Side-chain changes in an antibody Fv against a secreted salivary gland peptide

The target was a secreted salivary gland peptide from Protostomia: MVDSSSDVFSLLKKICSLQEERAYTYRLFEEGHKIYLSTAPNYDFPTFRELVREVTQEFKRISEGMMDIERRLRLNYNSGHLADYVRALQEEEKVKLELTAKLQLAKQDLLDNPEEYKNQADVASMKARLNEVVERINDNLMELKYEMNGM

The starting Fv, numbered sequentially along each chain, was: VH: EVQLVQSGAEVKKPGSSVKVSCKASGGILPGYIISWVRQAPGQGLEWMGGIIGSNGTTNYAQKFQGRVTITADESTSTAYMELSSLRSEDTAVYYCARRRLYAVSPRRDSASWGQGTLVTVSS VL: NFMLTQPHSVSESPGKTVTISCTRSSGIDGIPVFYWYQQRPGSAPTTVIYRASIRPSGVPDRFSGSIDSSSNSASLTISGLKTEDEADYYCQSGDYMGIFAVFGGGTKLTVL

Predicted structure:
């Protein structure tokens, strides 16, 4: 099991690396969206669309890398419990991306009609839901790191 | 693997203008910025300005404001830099560089440079 | 508006490791973006690091970059130095994901 443990540890390290890349990609996405909103009322959507294209390609690459690691843990290293952590992470990340897009739309609605209470409430609601998803992702990653034994 | 091919060297008299072209094999719009950078003999790189492909916005370094004009022709995938009121201190190699507006993907070439265009200003 | 400071020159023996620093005179609002370019004599610059730490395709893995946010600086590290690494190295930084550009003064690397 020594060689198998070394290979599994390498896969878990790659999960952490991919997740760090995903977090960085979200920071770029948020910064670009902030810049997009600052072009109000003549929103520079063509420029923002290019950011969305780039971010989407990067999220796809990361997700495909995670799916490959899940498959290898399950099929090649008989590590179904670790593969289940990866699958759970990917489900939460799908929800995170959906909520991120909804929050972006809600923030634009608020900027366009700041006097509408509904718009303020929508932004607050989406932030709260997003925070809950992020907390679950962090908990999952913390458990994964405990599995890496003394990381 | 994007190639940027610039127009050939030019010799100009003081007070005249020069227009340098830069053709990009992978296109220049909409997800790219084309920047122009010059290097005087024995000196470092000096940014002159750039054009944002998605919206056509130009930004110029304050030193060149009023003398430099950067344009792009999407149909020919070519960007241009025109510098007017030339002086001897404008003698330099002029480079174009193309990079992605948002350098998100590590696998994409985020910056490519042209071969440079020597502009000599002498009386 | 800020300046980027690099050492004027560095030297090291083949096979060794060198680090070139690039310090901003003031912090930036937003995500710091640093690029590193290599320019050999008589040639156009080429990109060796973008977004502070990412290598373009074809750049050897012995080139690496890092950022120290607390000191507003970036570093280019070249391990396993080869004689073909002898060149001028420029850092560049900007705020809006690299949309505008400020260049450092350049560092001449000598491999002896």
């Amino acid at each position: 099991m020594v060689d198998s443990s070394s290979d599994v540890f390498s896969l878990l390290k790659k999960i952490c690396s991919l997740q760090e890349e995903r977090a960085y990609t979200y920071r770029l996405f948020e910064e670009g969206h902030k810049i997009y909103l600052s072009t109000a009322p003549n929103y520079d959507f063509p420029t923002f669309r290019e950011l969305v294209r780039e971010v989407t390609q990067e999220f796809k690459r990361i997700s495909e890398g995670m799916m490959d690691i899940e498959r290898r843990l399950r099929l090649n290293y008989n590590s179904g419990h670790l593969a289940d952590y990866v699958r759970a992470l990917q489900e939460e990340e799908k929800v995170k991306l959906e909520l991120t897009a909804k929050l972006q739309l809600a923030k634009q609605d608020l900027l366009d009609n700041p006097e509408e209470y509904k718009n303020q409430a929508d932004v607050a609601s989406m932030k709260a839901r997003l925070n809950e998803v992020v907390e679950r992702i962090n908990d999952n990653l913390m458990e994964l790191k405990y599995e890496m034994n003394g990381m | 693997e994007v190639q940027l091919v610039q127009s050939g060297a030019e010799v100009k008299k003081p007070g005249s203008s020069v227009k340098v072209s830069c053709k990009a094999s992978g296109g220049i719009l909409p997800g790219y910025i084309i920047s122009w950078v010059r290097q005087a003999p024995g000196q470092g790189l000096e940014w002159m300005g750039g054009i944002i492909g998605s919206n056509g916005t130009t930004n110029y370094a304050q030193k060149f404001q009023g003398r430099v004009t950067i344009t792009a022709d999407e149909s020919t995938s070519t960007a241009y830099m025109e510098l007017s009121s030339l002086r001897s201190e404008d003698t330099a190699v002029y480079y174009c560089a193309r990079r992605r507006l948002y350098a998100v993907s590590p696998r994409r070439d985020s910056a490519s440079w042209g071969q440079g265009t020597l502009v000599t200003v002498s009386s | 508006n800020f300046m980027l400071t690099q050492p004027h020159s560095v030297s090291e023996s083949p096979g060794k490791t060198v680090t070139i620093s690039c310090t901003r005179s003031s912090g930036i609002d937003g995500i710091p973006v640093f690029y590193w370019y290599q320019q050999r004599p008589g040639s156009a610059p080429t990109t060796v690091i973008y977004r502070a730490s990412i290598r373009p395709s074809g750049v050897p893995d012995r080139f690496s970059g890092s950022i120290d946010s607390s000191s507003n600086s970036a570093s280019l590290t070249i391990s396993g130095l080869k004689t073909e690494d002898e060149a001028d190295y420029y850092c560049q930084s900007g705020d809006y994901m690299g949309i505008f550009a400020v260049f450092g003064g350049g560092t001449k690397l000598t491999v002896l």

All structures and binding outcomes described here were predicted, and none came from measurement.

The first variant combined light I31L and light R51S, and predicted binding was reduced. Light Ile31 had rested against target Arg27, Leu28 and Glu31, and light Arg51 against target Tyr24. The variant could not be placed reliably on the target, and the starting Fv remained the working design.

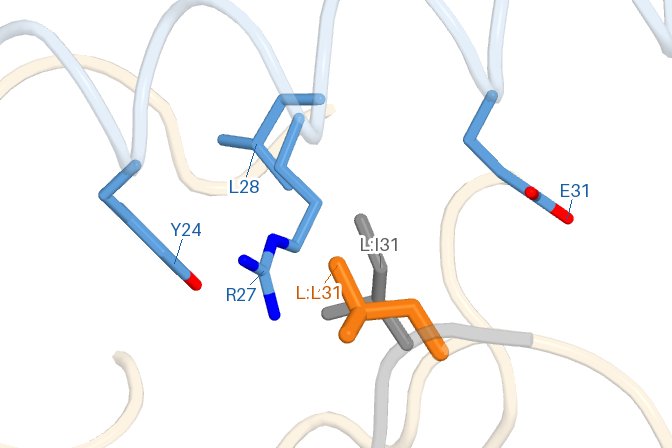
Light I31L beside target Tyr24, Arg27, Leu28 and Glu31, with the old side chain gray, the new one orange and target residues blue. In every panel, a dashed line is a polar contact in that particular model; the text follows the consensus of the predictions, so the two can differ.

Heavy R100K with heavy R107E left predicted affinity essentially unchanged. Lysine preserved the positive charge and the salt bridge to target Glu54. Heavy Glu107 removed a like-charge pairing with target Arg61 but formed no lasting contact, while heavy Ser54 lost its packing against target Thr47. Neither change was kept.

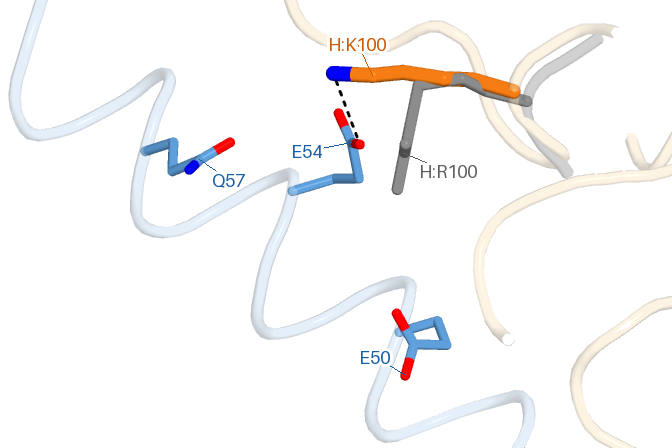
Heavy R100K near target Glu50, Glu54 and Gln57.

With heavy S54Y and heavy V104N, predicted affinity decreased sharply. Heavy Ser54 had hydrogen-bonded to target Thr47, and heavy Val104 had nestled among target Leu28, Glu54, Val55 and Glu58. No dependable complex emerged, but a bulky ring at the first site or a polar amide at the partly hydrophobic second could have been responsible.

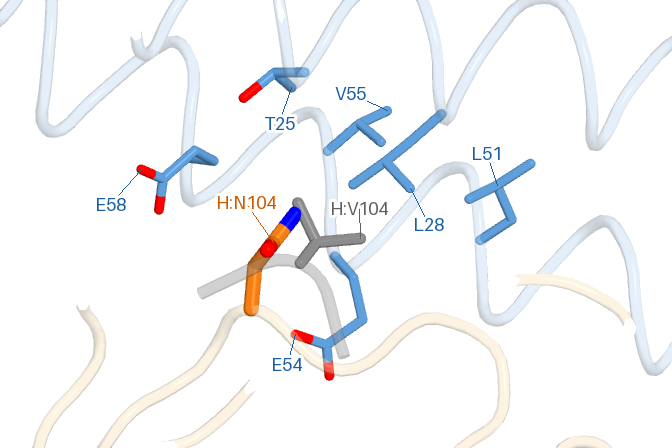
Heavy V104N among target Leu28, Glu54, Val55 and Glu58.

The pairing of heavy V104Y and heavy P106Y was expected to hurt binding. Heavy Pro106 had only grazed target Glu58, whereas heavy Val104 was closely packed. The new binding mode was uncertain; tyrosine may have overfilled the valine site, or losing proline may have loosened the loop.

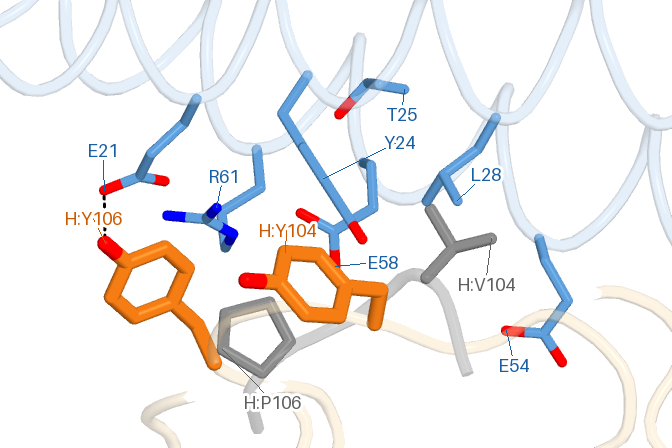
Heavy V104Y and P106Y near target Glu21, Leu28, Glu54 and Glu58.

Heavy L101Y together with light G30D greatly reduced predicted binding. Heavy Leu101 had lain against target Thr47, and light Gly30 had just reached target Glu31. Crowding by tyrosine or repulsion between the acids was plausible, though no trustworthy structure was available to distinguish them.

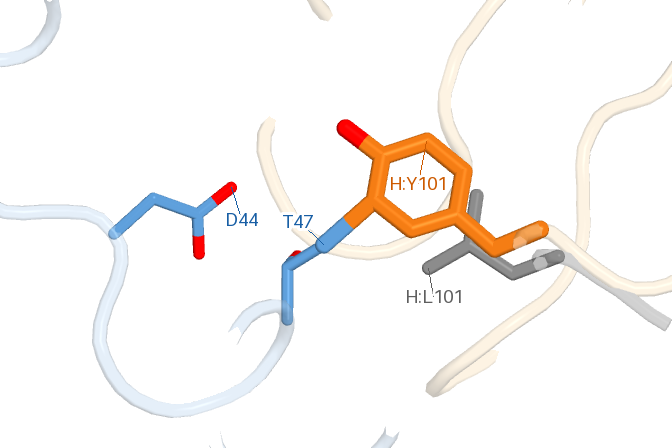
Heavy L101Y beside target Asp44 and Thr47.

Heavy Y102F together with light I99P improved predicted binding. Heavy Phe102 kept the tyrosine's contacts with target Thr47 and Leu51 and added Glu50 and Glu54, suggesting that the ring seated more fully without its hydroxyl. Light position 99 made no persistent contact in either form, although light Met97 gained one with target Gly32. Both changes entered the working design, their separate contributions unknown.

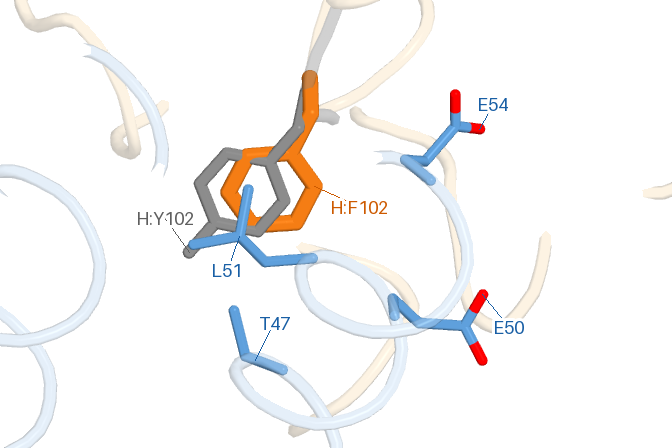
Heavy Y102F among target Thr47, Glu50, Leu51 and Glu54.

When heavy F102M was combined with light P32T, predicted affinity fell steeply. Heavy Phe102 had covered the target helix around Leu51, while light Pro32 had merely brushed target Arg27. The complex could no longer be modelled with confidence, perhaps because flexible methionine replaced a flat ring or because the light-chain loop needed proline's rigidity.

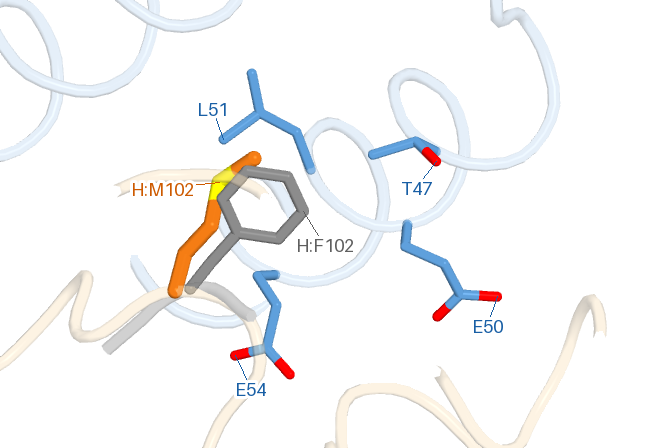
Heavy F102M among target Thr47, Glu50, Leu51 and Glu54.

A variant carrying heavy R100M and light I31M had lower predicted affinity. Heavy Met100 touched target Glu54 but, being uncharged, could not reproduce the arginine's salt bridge, a possible cause of the decline. Light Met31 kept the isoleucine's contact with target Leu28 and exchanged target Glu31 for Tyr24 and Arg27.

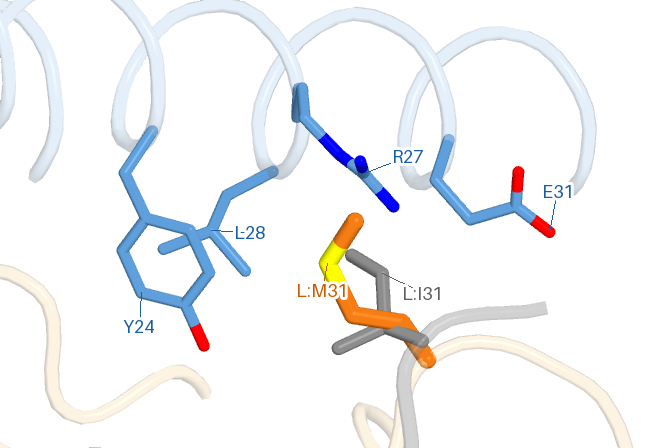
Light I31M beside target Tyr24, Arg27, Leu28 and Glu31.

Heavy S54N and heavy N55F made no appreciable difference to predicted binding. Heavy Ser54 had hydrogen-bonded to target Thr47, and heavy Asn55 to target Asp44 and Thr47. Those bonds disappeared, but heavy Phe55 lay against target Pro46 and Thr47, so nonpolar packing may have compensated. The pair was not adopted.

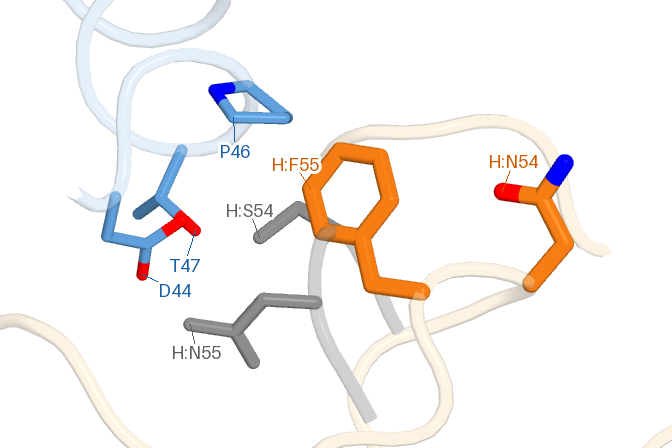
Heavy N55F and S54N near target Asp44, Pro46 and Thr47.

Predicted affinity with heavy S54I and light Y96F was lower than in the working design. Each change removed a hydroxyl, and the hydrogen bonds from heavy Ser54 to target Thr47 and from light Tyr96 to the target Leu28 backbone were lost. The Fv shifted, bringing heavy Ile54 to target Ile35 and Thr39, and light Phe96 to target Tyr24 and Arg27. The lost bonds may have helped fix its orientation.

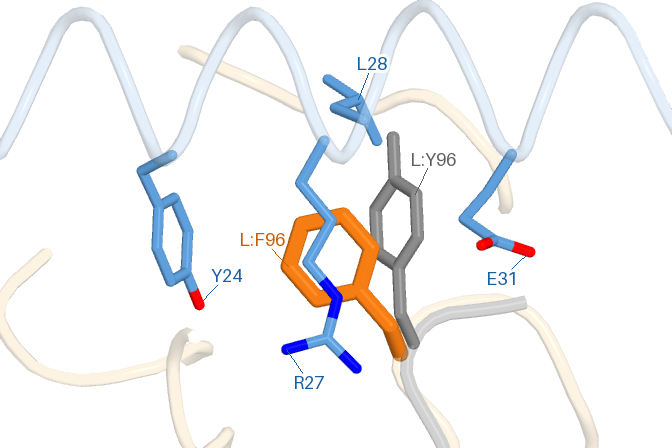
Light Y96F near target Tyr24, Arg27, Leu28 and Glu31, with the old binder overlaid on the new pose.

Combining heavy I52L with light I31K was expected to hurt binding. Heavy position 52 stayed in marginal contact with target Thr47. Light Lys31 gave up the isoleucine's packing against target Leu28 and Glu31 and put a positive charge near target Arg27, which seemed the likelier cause.

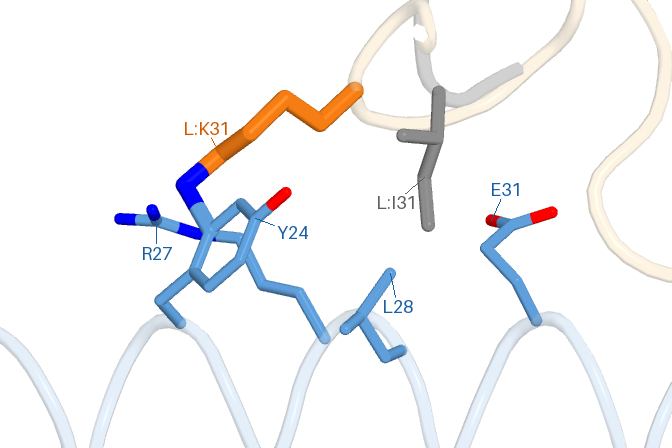
Light I31K beside target Tyr24, Arg27, Leu28 and Glu31.

Heavy N55H and light M97E produced a large decrease in predicted affinity. Heavy His55 hydrogen-bonded to the backbone of target Asn42 instead of to Asp44 and Thr47. Light Met97 had covered target Gly32 and Ile35, whereas glutamate sat near target Glu31, probably trading hydrophobic contact for repulsion. The Fv also moved, drawing heavy Phe102 away from target Thr47.

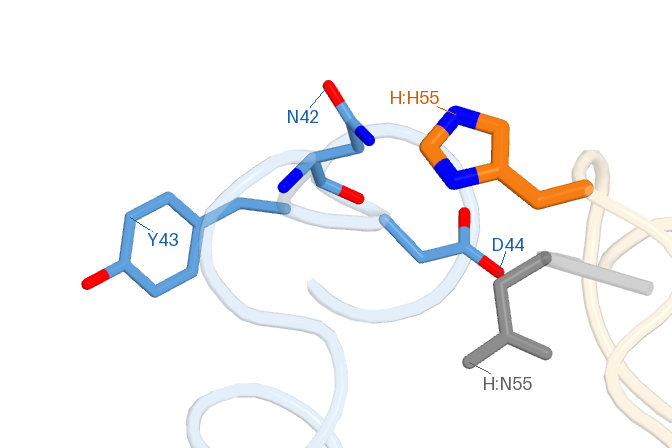
Heavy N55H near target Asn42, Tyr43 and Asp44, with the old binder overlaid on the new pose.

In the variant with heavy V104I and light I31K, predicted binding was reduced. The larger heavy Ile104 gained a backbone hydrogen bond to target Glu54 but lost contact with Glu58, and light Lys31 left target Leu28 and Glu31 for Tyr24 as the Fv repositioned. Because light I31K had appeared in another weaker variant, the loss could not be assigned to heavy Ile104.

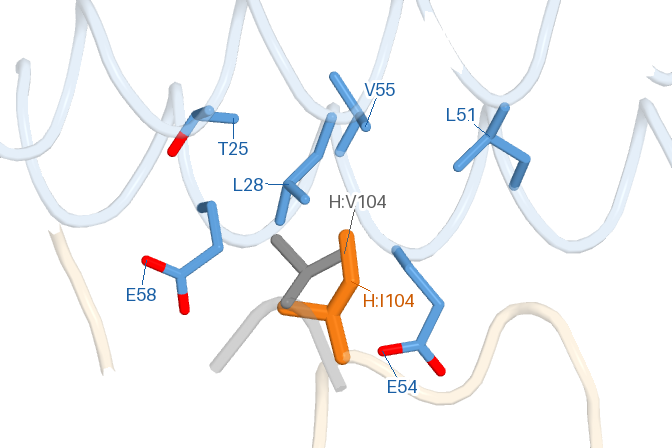
Heavy V104I among target Leu28, Glu54, Val55 and Glu58.

The combination of heavy A103P and light G98S was expected to help binding. Heavy Ala103 had hardly reached target Leu28, whereas proline packed against it, plausibly adding nonpolar surface while stiffening the loop. Light position 98 had no stable target partner before or after, and heavy Ser54 lost its packing against target Thr47. Both changes were carried into the working design.

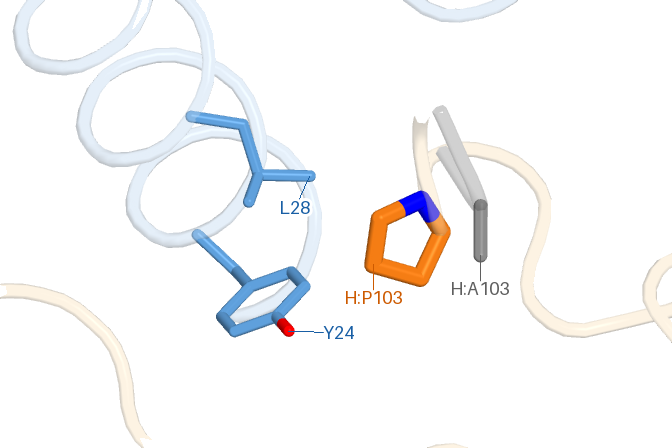
Heavy A103P beside target Tyr24 and Leu28.

Heavy V104K with light I31H strongly reduced predicted binding. The valine and isoleucine had both packed against target Leu28 and nearby residues. No reliable arrangement was found for the variant, but charged or polar groups probably suited this hydrophobic patch poorly.

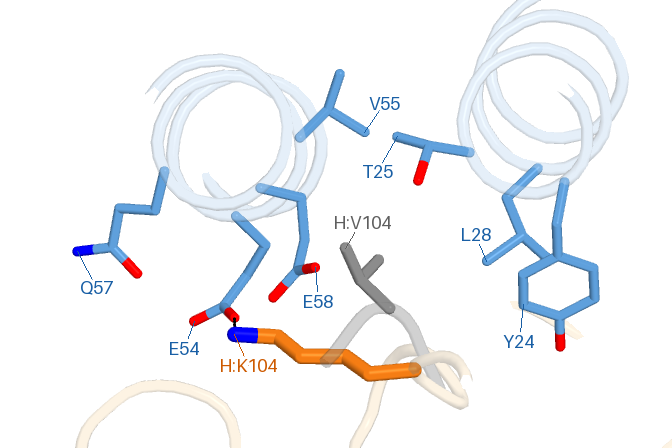
Heavy V104K among target Leu28, Glu54, Val55 and Glu58.

With heavy G31N and heavy Y32F, predicted affinity increased. Heavy Gly31 had made no sustained contact, whereas asparagine, whose amide can donate to a carboxylate, hydrogen-bonded to target Glu50 and packed against it. Heavy position 32 did not engage the target consistently in either form, though an indirect contribution remained possible. Both changes were kept.

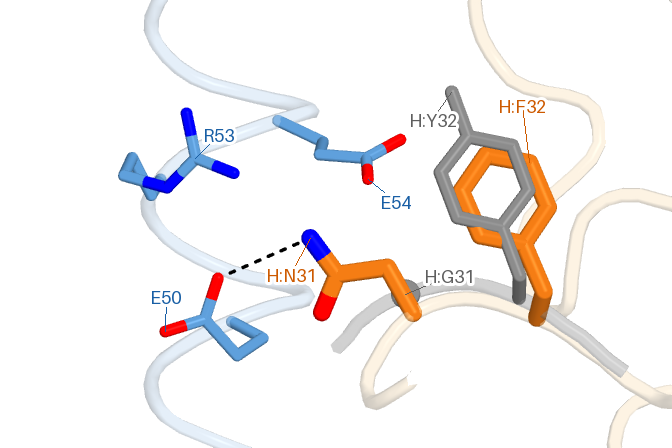
Heavy G31N and Y32F near target Glu50, Arg53 and Glu54.

The best design overall carried heavy G31N, Y32F, Y102F and A103P with light G98S and I99P, and its predicted binding was greatly improved over the start, with a confidently modelled interface. Its sequence was: VH: EVQLVQSGAEVKKPGSSVKVSCKASGGILPNFIISWVRQAPGQGLEWMGGIIGSNGTTNYAQKFQGRVTITADESTSTAYMELSSLRSEDTAVYYCARRRLFPVSPRRDSASWGQGTLVTVSS VL: NFMLTQPHSVSESPGKTVTISCTRSSGIDGIPVFYWYQQRPGSAPTTVIYRASIRPSGVPDRFSGSIDSSSNSASLTISGLKTEDEADYYCQSGDYMSPFAVFGGGTKLTVL

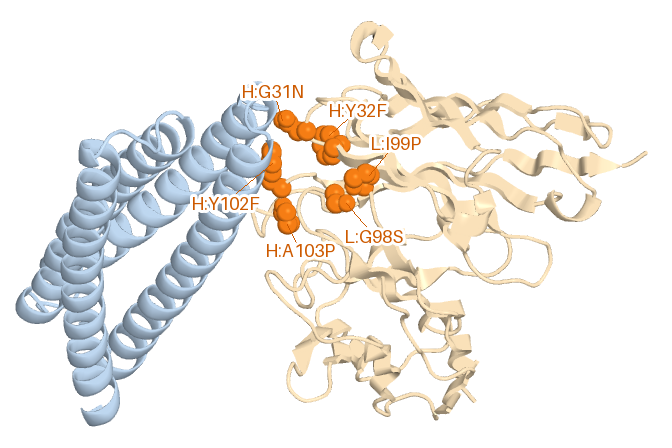
The final complex, with the target pale blue, the binder pale orange and side chains that differ from the start as orange spheres.

Taken together, the predictions favored nonpolar packing along the target's helices. Heavy Phe102 supplied an aromatic ring at target Leu51, and heavy Pro103 and Val104 supplied compact side chains at target Leu28, with the valine also reaching Val55. Light Ile31 added branched hydrophobic contact at target Leu28, and light Met97 covered target Gly32 and Ile35. Around these, the favored design met target acids with hydrogen-bond donors or positive charges: heavy Asn31 at target Glu50, heavy Asn55 at target Asp44, heavy Arg100 at target Glu54 and light Arg51 at target Glu21. Light Tyr96 bonded to the target Leu28 backbone. Lysine at heavy 100 and phenylalanine at heavy 55 appeared tolerable.

The predictions disfavored variants with polar, charged or aromatic residues at heavy 104, methionine at heavy 100 or 102, loss of the light Tyr96 hydroxyl, any tested replacement of light Ile31, or new like charges beside target Arg27 and Glu31. Since every variant carried two changes, these preferences for single positions remained inferences.